# Antibody substitutions against a DUF985 protein

The binder, an antibody Fv, covers a patch of strands and loops on a DUF985 domain-containing protein from the Bacteroidota/Chlorobiota group. This surface mixes nonpolar, polar and charged side chains. All structures described here, and all gains, losses and neutral outcomes, are computed rather than measured.

Target sequence: MDSKARYYIDKLGLQKHPEGGYYREIYRAGEMFFTETIPAKKLNKKNISTSIYFLLSGRDKSLFHRLKSDEIWHFYDGCDVVLYMIDENGKLNKVQLGKGSEEFQFVIPKNHWFAAELVDKNSFALVGCTVSPGFDFKDFELAERDKLVNKFPEHEKLIKKFTKP

Starting design: VH: QVQLVQSGAEVKKPGSSVKVSCKASGGDFDSFRLSWVRQAPGQGLEWMGGILLNSEITNYAQKFQGRVTITADESTSTAYMELSSLRSEDTAVYYCARRNGEDDGSFGLDIWGQGTMVTVSS VL: DIQMTQSPSTLSASVGDRVTITCRASQSVPLRLAWYQQKPGKAPKLLIYKADTLASGVPSRFSGSGSGTEFTLTISSLQPDDFATYYCQQKVRQIATFGGGTKVEIK

Here is the predicted structure of the unmutated complex.
């Protein structure tokens, strides 16, 4: 593990994330708002916003997952990160985030499948991730390989790279 | 210990295309950002473009946008540069080169291939 | 793309001389500048990256300085092995450009 990655993990109290990498929630707004579910028009209560530190080290991956909220990535330190996003229609987009690309923030739209890896497998990246409406594991969906490949067979190689067998 | 070995010299006619290969050995292919640089006889160095090998994200110099295609094959640890619509001005030595692996989003091409001479003549 | 203007294009010097080569960018390129040495028939060799950091195995007589738009390569005491062509390079937003080169010739 990169020595600076270890420093951040210890300093910031980061823990392993189900998607991969390390994280810690640093903010959860006390303010709530209500969302309406369709078709029943039921009201769901959500925090306005949440934010975490997120770290990838070496060959760590953020596995394909999706949320029901937009997620903003903020680059803080390390090497660039590649974000892979598959939209609801199966269109693949790639974004490089960090000092090399000079793209320091990026919004991942809700309901997009997304994954990430480091540009340099001998390095690390520290980012912030802000989710609005706030993050809840009830909205978190980790991809199942066979289901995602069946849905987007044109991306089979990429999906296999970023899913569990 | 990383080495870059390029394909051999080529002679091409104007209007055709050339595809030069660059095989990497002695390191992890998926940790490399690889650049293509050319040098016409008696002239300076000219950066053409680069590729991040693990994601295949490419960037091209504006002069070559639309004529150059850089690709990679991780299974063979080989990158390719294809230049189309060749002209006599494209006669040059073509190099592949990689950055030194430092992680500040930077560059610094520390490993170079041996070069591939491409001659475009009618 | 950022343009790099390198001067002089040719420089005549003797062994032991102090040699200075300059490179100017059309836009600011903070610390994203490298210097290369090339001998005839050979691939370029990295000398300096991050404007002032020596690459591994490069003699300490080589030094780099500058920031923003103006950068220099200095050879404090020219040696016989140093007669070559020198290039600067910037890379901002993953797009690189080289300077036109400076040929250092024996006087």
């Amino acid at each position: 593990m990169d020595s600076k990655a270890r420093y951040y993990i210890d300093k910031l109290g980061l823990q392993k994330h189900p998607e991969g990498g390390y994280y810690r929630e640093i903010y959860r707004a006390g303010e709530m708002f209500f969302t309406e579910t369709i078709p029943a028009k039921k009201l769901n209560k959500k925090n306005i916003s949440t934010s975490i530190y997120f770290l990838l080290s070496g060959r760590d991956k953020s596995l394909f997952h999706r949320l029901k909220s937009d997620e903003i990535w903020h680059f803080y330190d390390g090497c660039d990160v590649v974000l892979y996003m598959i939209d609801e229609n199966g269109k693949l987009n790639k974004v490089q985030l960090g000092k090399g690309s000079e793209e320091f923030q990026f919004v991942i739209p809700k309901n997009h499948w997304f994954a990430a890896e480091l540009v340099d497998k001998n390095s690390f990246a520290l980012v912030g991730c802000t989710v609005s409406p706030g993050f809840d594991f009830k909205d978190f969906e980790l991809a199942e390989r066979d289901k995602l490949v069946n849905k987007f067979p044109e991306h089979e190689k990429l999906i296999k790279k970023f899913t569990k067998p | 210990q990383v080495q870059l070995v390029q394909s051999g010299a080529e002679v091409k006619k104007p209007g055709s295309s050339v595809k030069v290969s660059c095989k990497a050995s002695g390191g992890d292919f998926d940790s490399f950002r690889l650049s293509w640089v050319r040098q016409a006889p008696g002239q300076g160095l000219e950066w053409m473009g680069g590729i991040l090998l693990n994601s295949e994200i490419t960037n091209y110099a504006q002069k070559f946008q639309g004529r150059v295609t850089i690709t990679a094959d991780e299974s063979t640890s080989t990158a390719y540069m294809e230049l189309s619509s060749l002209r006599s001005e494209d006669t040059a030595v073509y190099y592949c080169a990689r950055r030194n692996g430092e992680d500040d989003g930077s560059f610094g091409l520390d490993i170079w291939g041996q070069g591939t001479m491409v001659t475009v003549s009618s | 793309d950022i343009q790099m203007t390198q001067s002089p294009s040719t420089l005549s010097a003797s062994v032991g001389d102090r040699v200075t080569i300059t490179c100017r960018a059309s836009q600011s390129v903070p610390l994203r500048l490298a210097w290369y040495q090339q001998k005839p028939g050979k691939a370029p060799k990295l000398l300096i990256y991050k404007a002032d950091t020596l690459a591994s195995g490069v003699p300490s007589r080589f030094s780099g300085s500058g920031s923003g738009t103006e950068f220099t390569l200095t050879i404090s005491s020219l040696q016989p092995d140093d007669f070559a062509t020198y290039y600067c390079q910037q890379k901002v937003r993953q797009i690189a450009t080289f300077g036109g080169g400076t040929k250092v010739e024996i006087k």

Numbering runs sequentially along each chain and follows no antibody scheme. Each variant is made from the running best, initially the starting design, and compared with it.

## Variant 1: light-chain Val92→Arg and Arg93→Lys

Light-chain Val92 only grazes target Glu102, while its neighbour Arg93 forms a salt bridge with that glutamate. With both substitutions, the modelled interaction gets much stronger, and this becomes the running best.

Arg92 takes over the salt bridge, and Lys93 lies against Glu102, making a backbone hydrogen bond. Extra positive charge beside the carboxylate probably helps, although neither substitution is tested alone.

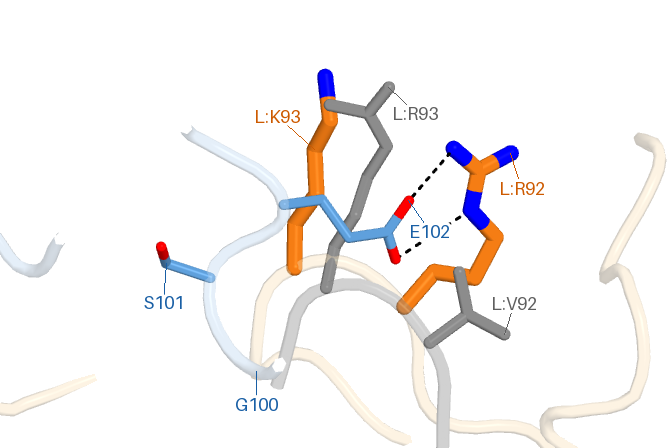
Light-chain Val92→Arg and Arg93→Lys beside target Gly100, Ser101 and Glu102, with old side chains gray, new ones orange and target residues blue. Dashes in these pictures mark polar contacts in a single prediction; the text counts only contacts that most of the models share.

## Variant 2: heavy-chain Glu56→Ile, light-chain Arg92→Tyr

Heavy-chain Glu56 brushes target Lys94, and light-chain Arg92 pairs with target Glu102. The modelled interaction becomes far weaker. The antibody cannot be placed reliably, so its new contacts are unknown. Each substitution removes a charge near an opposite one on the target, which may account for the loss.

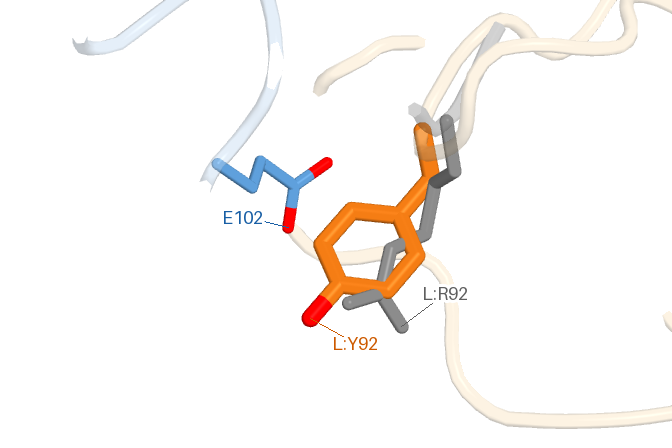
Light-chain Arg92→Tyr near target Glu102, with the variant superimposed on the earlier pose.

## Variant 3: heavy-chain Asp30→Asn and Arg33→Gln

In the running best, heavy-chain Asp30 lightly contacts target Val119 and Lys121, and heavy-chain Arg33 skims target Gln96. The modelled interaction holds about steady, and the substitutions are not kept.

Asn30 just reaches target Lys121, and Gln33 target Val119. Heavy-chain Leu52 gains contact with target Gln96, perhaps offsetting a lost hydrogen bond between light-chain Gln94 and target Gly100.

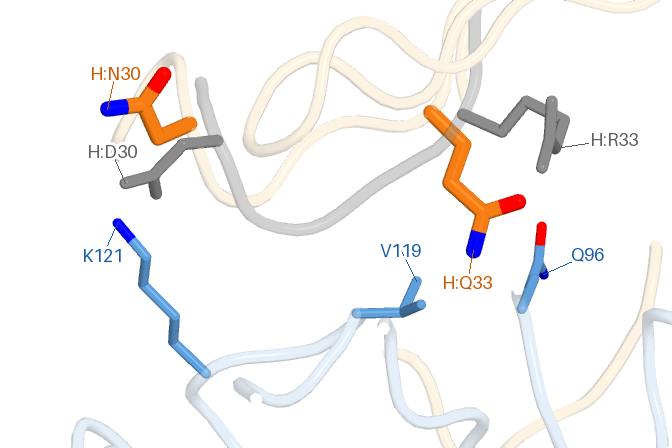
Heavy-chain Asp30→Asn and Arg33→Gln with target Gln96, Val119 and Lys121.

## Variant 4: heavy-chain Phe32→Asp and Leu52→Phe, light-chain Arg92→Lys

Heavy-chain Leu52 rests on target Val119, which heavy-chain Phe32 also grazes, while light-chain Arg92 bridges to target Glu102. These substitutions weaken the modelled interaction greatly.

Phe52 lies against target Gln96 and Ser101 instead, Asp32 brushes target Gly100, and Lys92 finds no lasting partner. Lysine may lack the reach that arginine offers here, but losing the hydrophobic contact with Val119 could matter as much.

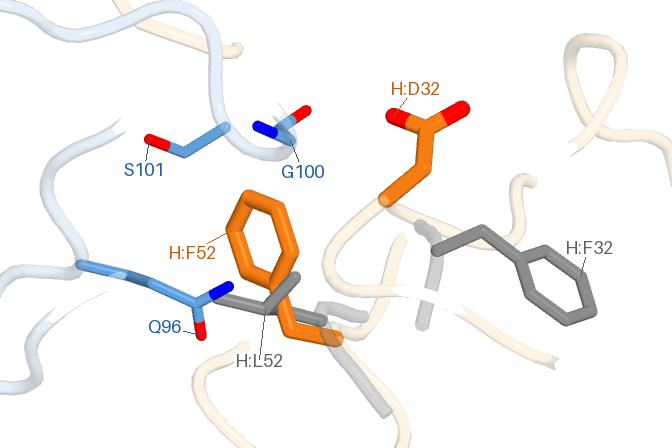
Heavy-chain Leu52→Phe and Phe32→Asp near target Gln96, Gly100 and Ser101, with the old binder superimposed on the new pose.

## Variant 5: heavy-chain Asp28→Ala and Asp30→Ala

Both aspartates sit at the fringe of target Lys121, and Asp30 also skims target Val119. The modelled interaction gets weaker. Neither alanine keeps a steady contact, suggesting that even loosely engaged polar side chains contribute beside this lysine.

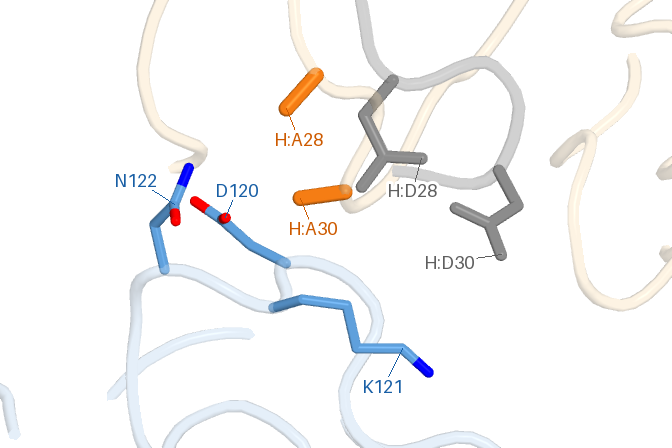
Heavy-chain Asp28→Ala and Asp30→Ala near target Asp120, Lys121 and Asn122, with the old binder superimposed on the new pose.

## Variant 6: light-chain Arg92→Tyr and Gln94→Trp

Light-chain Arg92 pairs with target Glu102, and light-chain Gln94 hydrogen-bonds to the backbone of target Gly100. The result is a much weaker modelled interaction, with no dependable placement of the antibody. Neither aromatic residue can supply the salt bridge, and their bulk may crowd the target loop.

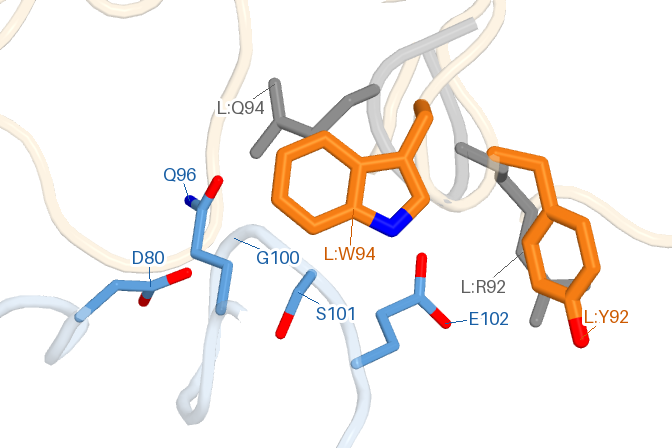
Light-chain Arg92→Tyr and Gln94→Trp near target Gln96, Gly100 and Glu102, superimposed on the earlier pose.

## Variant 7: heavy-chain Ser31→Trp and Ile57→Phe

Heavy-chain Ser31 skirts the target loop from Val119 to Asn122, while heavy-chain Ile57 sits against target Val82 and Lys94. Here the modelled interaction weakens.

Trp31 spreads over target Arg59, Val119, Asp120 and Lys121. Phe57 leaves Val82 and lies along target Lys94, Val95 and Gln96. Heavy-chain Asn54 and light-chain Lys93 lose existing hydrogen bonds, though Lys93 forms another, so the large rings may gain contact by shifting the surrounding fit.

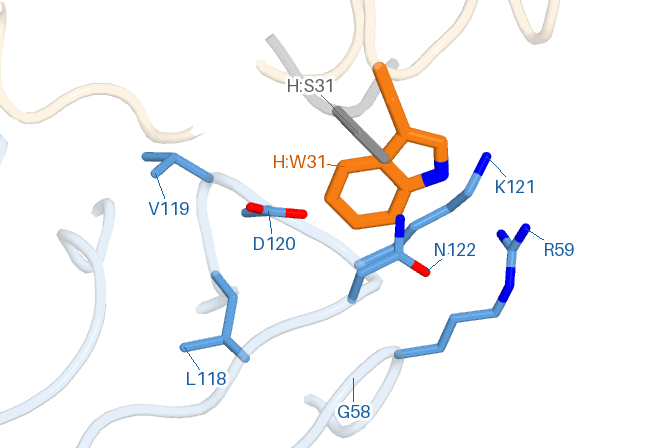
Heavy-chain Ser31→Trp with target Arg59, Val119, Asp120 and Lys121.

## Variant 8: heavy-chain Gly105→Ala, light-chain Gln94→Asn

Heavy-chain Gly105 grazes target Gly100, whose backbone hydrogen-bonds with light-chain Gln94. The modelled interaction is essentially unchanged, and the running best stays. Ala105 brushes target Lys99, while the shorter Asn94 bonds to target Gln96, apparently an even trade.

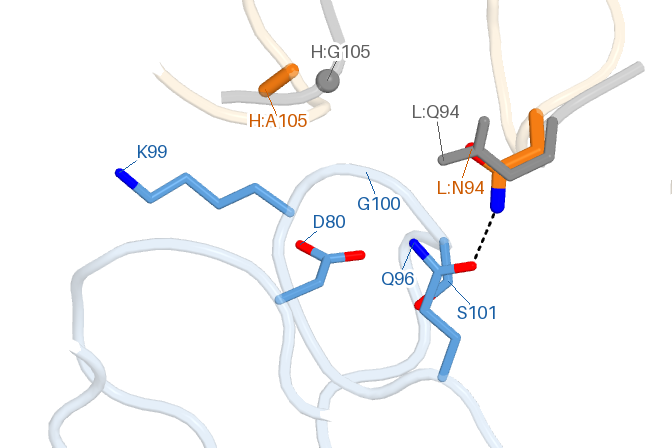
Light-chain Gln94→Asn and heavy-chain Gly105→Ala with target Gln96, Lys99 and Gly100.

## Variant 9: heavy-chain Asp28→His and Arg33→Pro, light-chain Arg32→Tyr

Heavy-chain Asp28 and Arg33 make glancing contact with target Lys121 and Gln96, respectively. Light-chain Arg32 forms a salt bridge with target Glu102 and hydrogen-bonds to the backbone of target Lys99. Replacing them leaves the modelled interaction weaker.

His28 meets target Arg59 and Pro33 meets target Val119, but Tyr32 only skims Lys99. The new packing probably cannot repay the loss of the light-chain arginine's polar contacts.

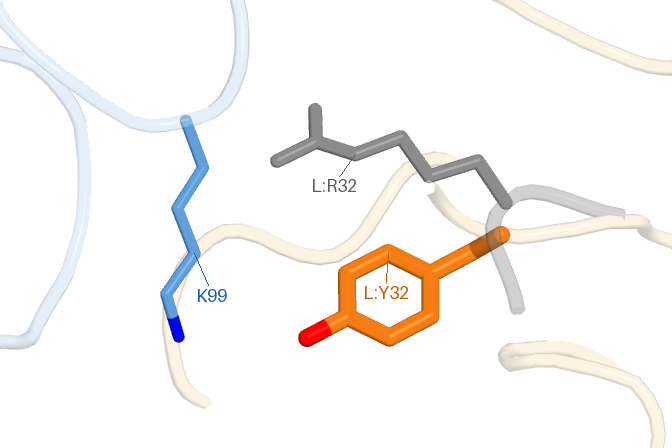
Light-chain Arg32→Tyr near target Lys99, with the old binder superimposed on the new pose.

## Variant 10: heavy-chain Asp104→Glu, light-chain Arg32→Pro and Arg92→Gly

Heavy-chain Asp104 just reaches target Lys99, and both light-chain arginines pair with target Glu102. The modelled interaction weakens sharply. Pro32 and Gly92 make no lasting contact, and Glu104 merely brushes target Lys4 and Ser123. Stripping Glu102 of its salt bridges is the likeliest cause.

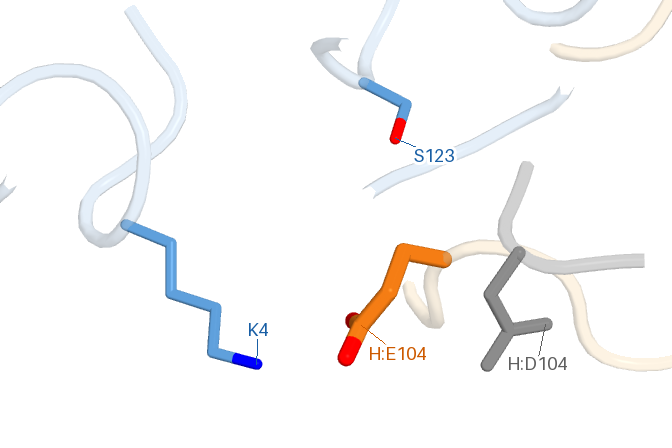
Heavy-chain Asp104→Glu near target Lys4 and Ser123, with the old binder superimposed on the new pose.

## Variant 11: heavy-chain Ser31→Lys, light-chain Arg32→Gln

Heavy-chain Ser31 borders the loop carrying target Lys121, and light-chain Arg32 holds target Lys99 and Glu102. The modelled interaction comes out far weaker, and the binding geometry is uncertain. Glutamine cannot form the salt bridge, and the new lysine may be repelled by Lys121.

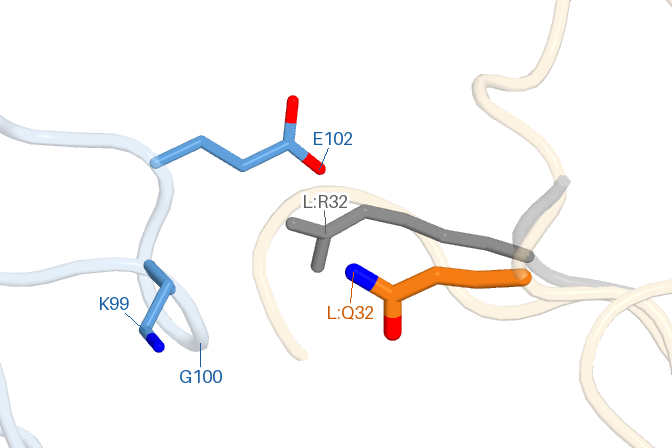
Light-chain Arg32→Gln near target Lys99, Gly100 and Glu102, superimposed on the earlier pose.

## Variant 12: heavy-chain Ser31→Lys and Phe32→Ile, light-chain Lys93→Val

Heavy-chain Ser31 and Phe32 lightly touch the target around Val119, while light-chain Lys93 lies against target Glu102. Together the substitutions make the modelled interaction much weaker. No reliable structure emerges to explain why. Reduced positive charge near Glu102 is one possibility, as is Lys31, which variant 11 shares.

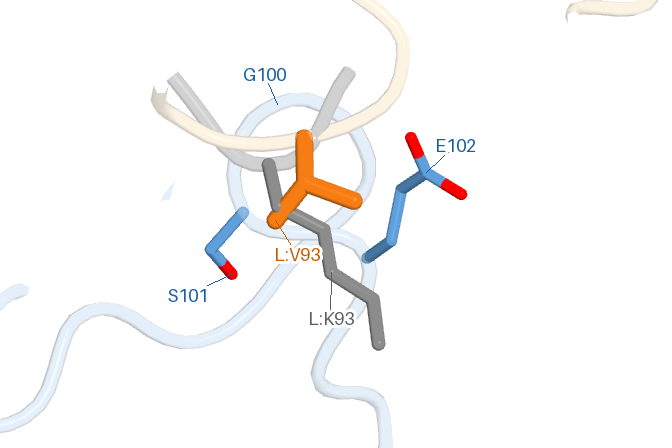
Light-chain Lys93→Val near target Gly100, Ser101 and Glu102, superimposed on the earlier pose.

## Variant 13: heavy-chain Ile57→Leu and Glu102→Pro, light-chain Lys91→Asn

Heavy-chain Ile57 rests against target Val82 and Lys94. The antibody's own heavy-chain Glu102 and light-chain Lys91 have no steady target contact. The modelled interaction gets stronger, and all three substitutions enter the running best.

Leu57 keeps the isoleucine's partners and adds target Gln96. Heavy-chain Glu56 gains a backbone hydrogen bond with target Lys94, although some contacts elsewhere disappear. Leucine, branching farther from the backbone, may fit this strand better. Pro102 and Asn91 remain unengaged but could help by shaping their loops.

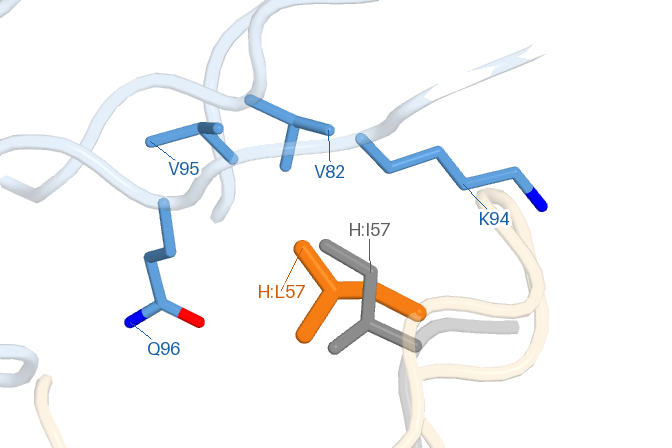
Heavy-chain Ile57→Leu with target Val82, Lys94, Val95 and Gln96.

## Variant 14: heavy-chain Asp30→Glu and Asp104→Ser, light-chain Leu31→Asp

Heavy-chain Asp30 now forms a salt bridge with target Arg59 and leans on target Lys121. Heavy-chain Asp104 grazes target Lys99 and Gly100, and light-chain Leu31 has no stable target partner. The modelled interaction stays about level, so nothing is carried forward.

Glu30 preserves the salt bridge, Ser104 remains peripheral and Asp31 is unengaged, which plausibly explains the lack of change.

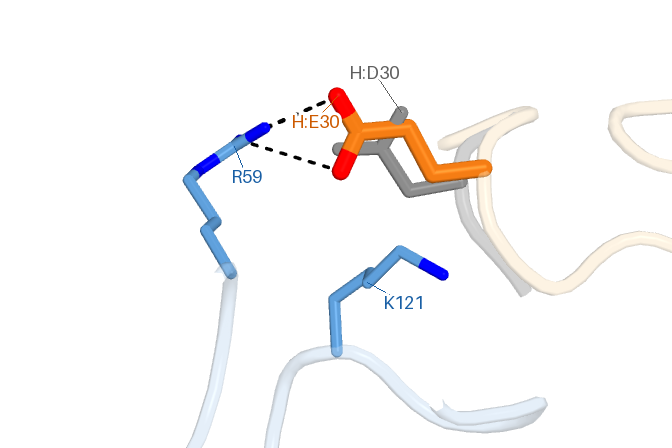
Heavy-chain Asp30→Glu with target Arg59 and Lys121.

## Variant 15: heavy-chain Ser55→Thr and Leu57→Ile

Heavy-chain Ser55 nestles against target Val82 and Tyr84, with a backbone hydrogen bond to target Lys94. Heavy-chain Leu57 spans target Val82, Lys94 and Gln96. This pair of substitutions gives a weaker modelled interaction.

Thr55 keeps the hydrogen bond but loses Tyr84, Ile57 retains only Val82, and heavy-chain Glu56 loses its bond to Lys94. Side chains that branch next to the backbone may seat less well on these strands.

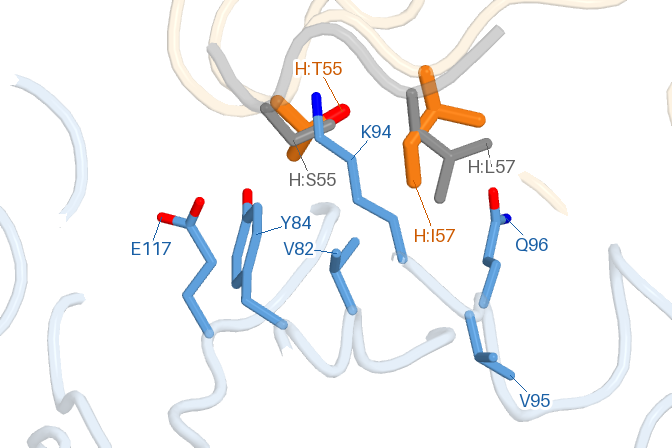
Heavy-chain Ser55→Thr and Leu57→Ile with target Val82, Tyr84, Lys94 and Gln96.

## Variant 16: heavy-chain Gly101→Ser and Asp104→Thr, light-chain Gln94→Asn

Heavy-chain Gly101 has no lasting target contact, heavy-chain Asp104 skims target Lys99 and Gly100, and light-chain Gln94 brushes target Gln96 and Gly100. The modelled interaction becomes weaker.

Asn94 hydrogen-bonds to Gln96, Thr104 stays marginal and the new serine is unengaged. Farther away, heavy-chain Asp30 loses its salt bridge and heavy-chain Glu56 its hydrogen bond. Since variant 8 tolerates Asn94, an indirect effect of the heavy-chain substitutions is plausible.

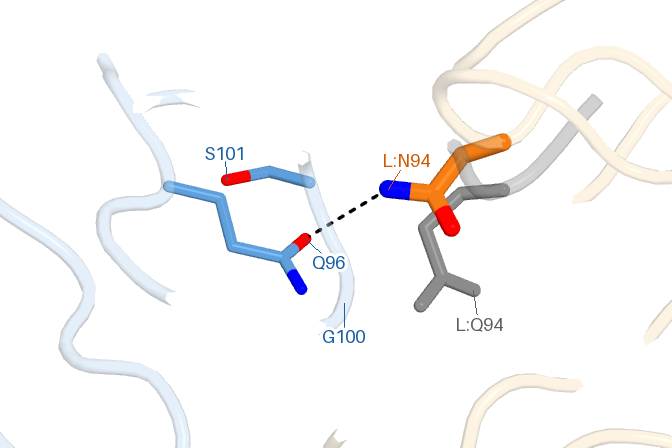
Light-chain Gln94→Asn with target Gln96, Gly100 and Ser101.

## The final design

Variant 13 is the overall best, combining light-chain Lys91→Asn, Val92→Arg and Arg93→Lys with heavy-chain Ile57→Leu and Glu102→Pro. Its modelled interaction is much stronger than the starting design's, and its interface is predicted with moderate confidence.

Final sequence: VH: QVQLVQSGAEVKKPGSSVKVSCKASGGDFDSFRLSWVRQAPGQGLEWMGGILLNSELTNYAQKFQGRVTITADESTSTAYMELSSLRSEDTAVYYCARRNGPDDGSFGLDIWGQGTMVTVSS VL: DIQMTQSPSTLSASVGDRVTITCRASQSVPLRLAWYQQKPGKAPKLLIYKADTLASGVPSRFSGSGSGTEFTLTISSLQPDDFATYYCQQNRKQIATFGGGTKVEIK

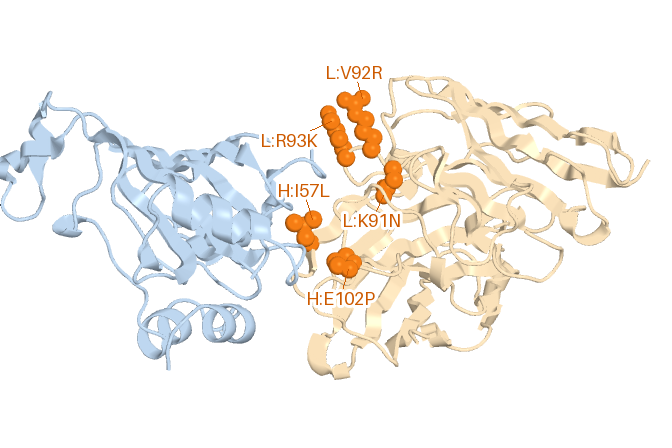
The final complex, with the target pale blue, the binder pale orange and side chains that differ from the start as orange spheres.

## What this target wants

Because every variant combines substitutions, preferences at single positions are inferences. Most consistently, the predictions favor positive charge around target Glu102: arginines at light-chain 32 and 92, with lysine at 93. Every variant that replaces one of these residues has a weaker modelled interaction.

Over target Val82, Tyr84, Lys94 and Gln96, they favor a small serine at heavy-chain 55 and leucine at 57, with heavy-chain Leu52 covering target Val119. Either acidic residue at heavy-chain 30 can pair with target Arg59.

The predictions argue against trading the light-chain arginines for neutral residues, trimming heavy-chain 28 and 30 to alanine together, or placing lysine or tryptophan at heavy-chain 31. None of the variants that introduce an aromatic ring improves predicted binding, even where the ring makes new contacts.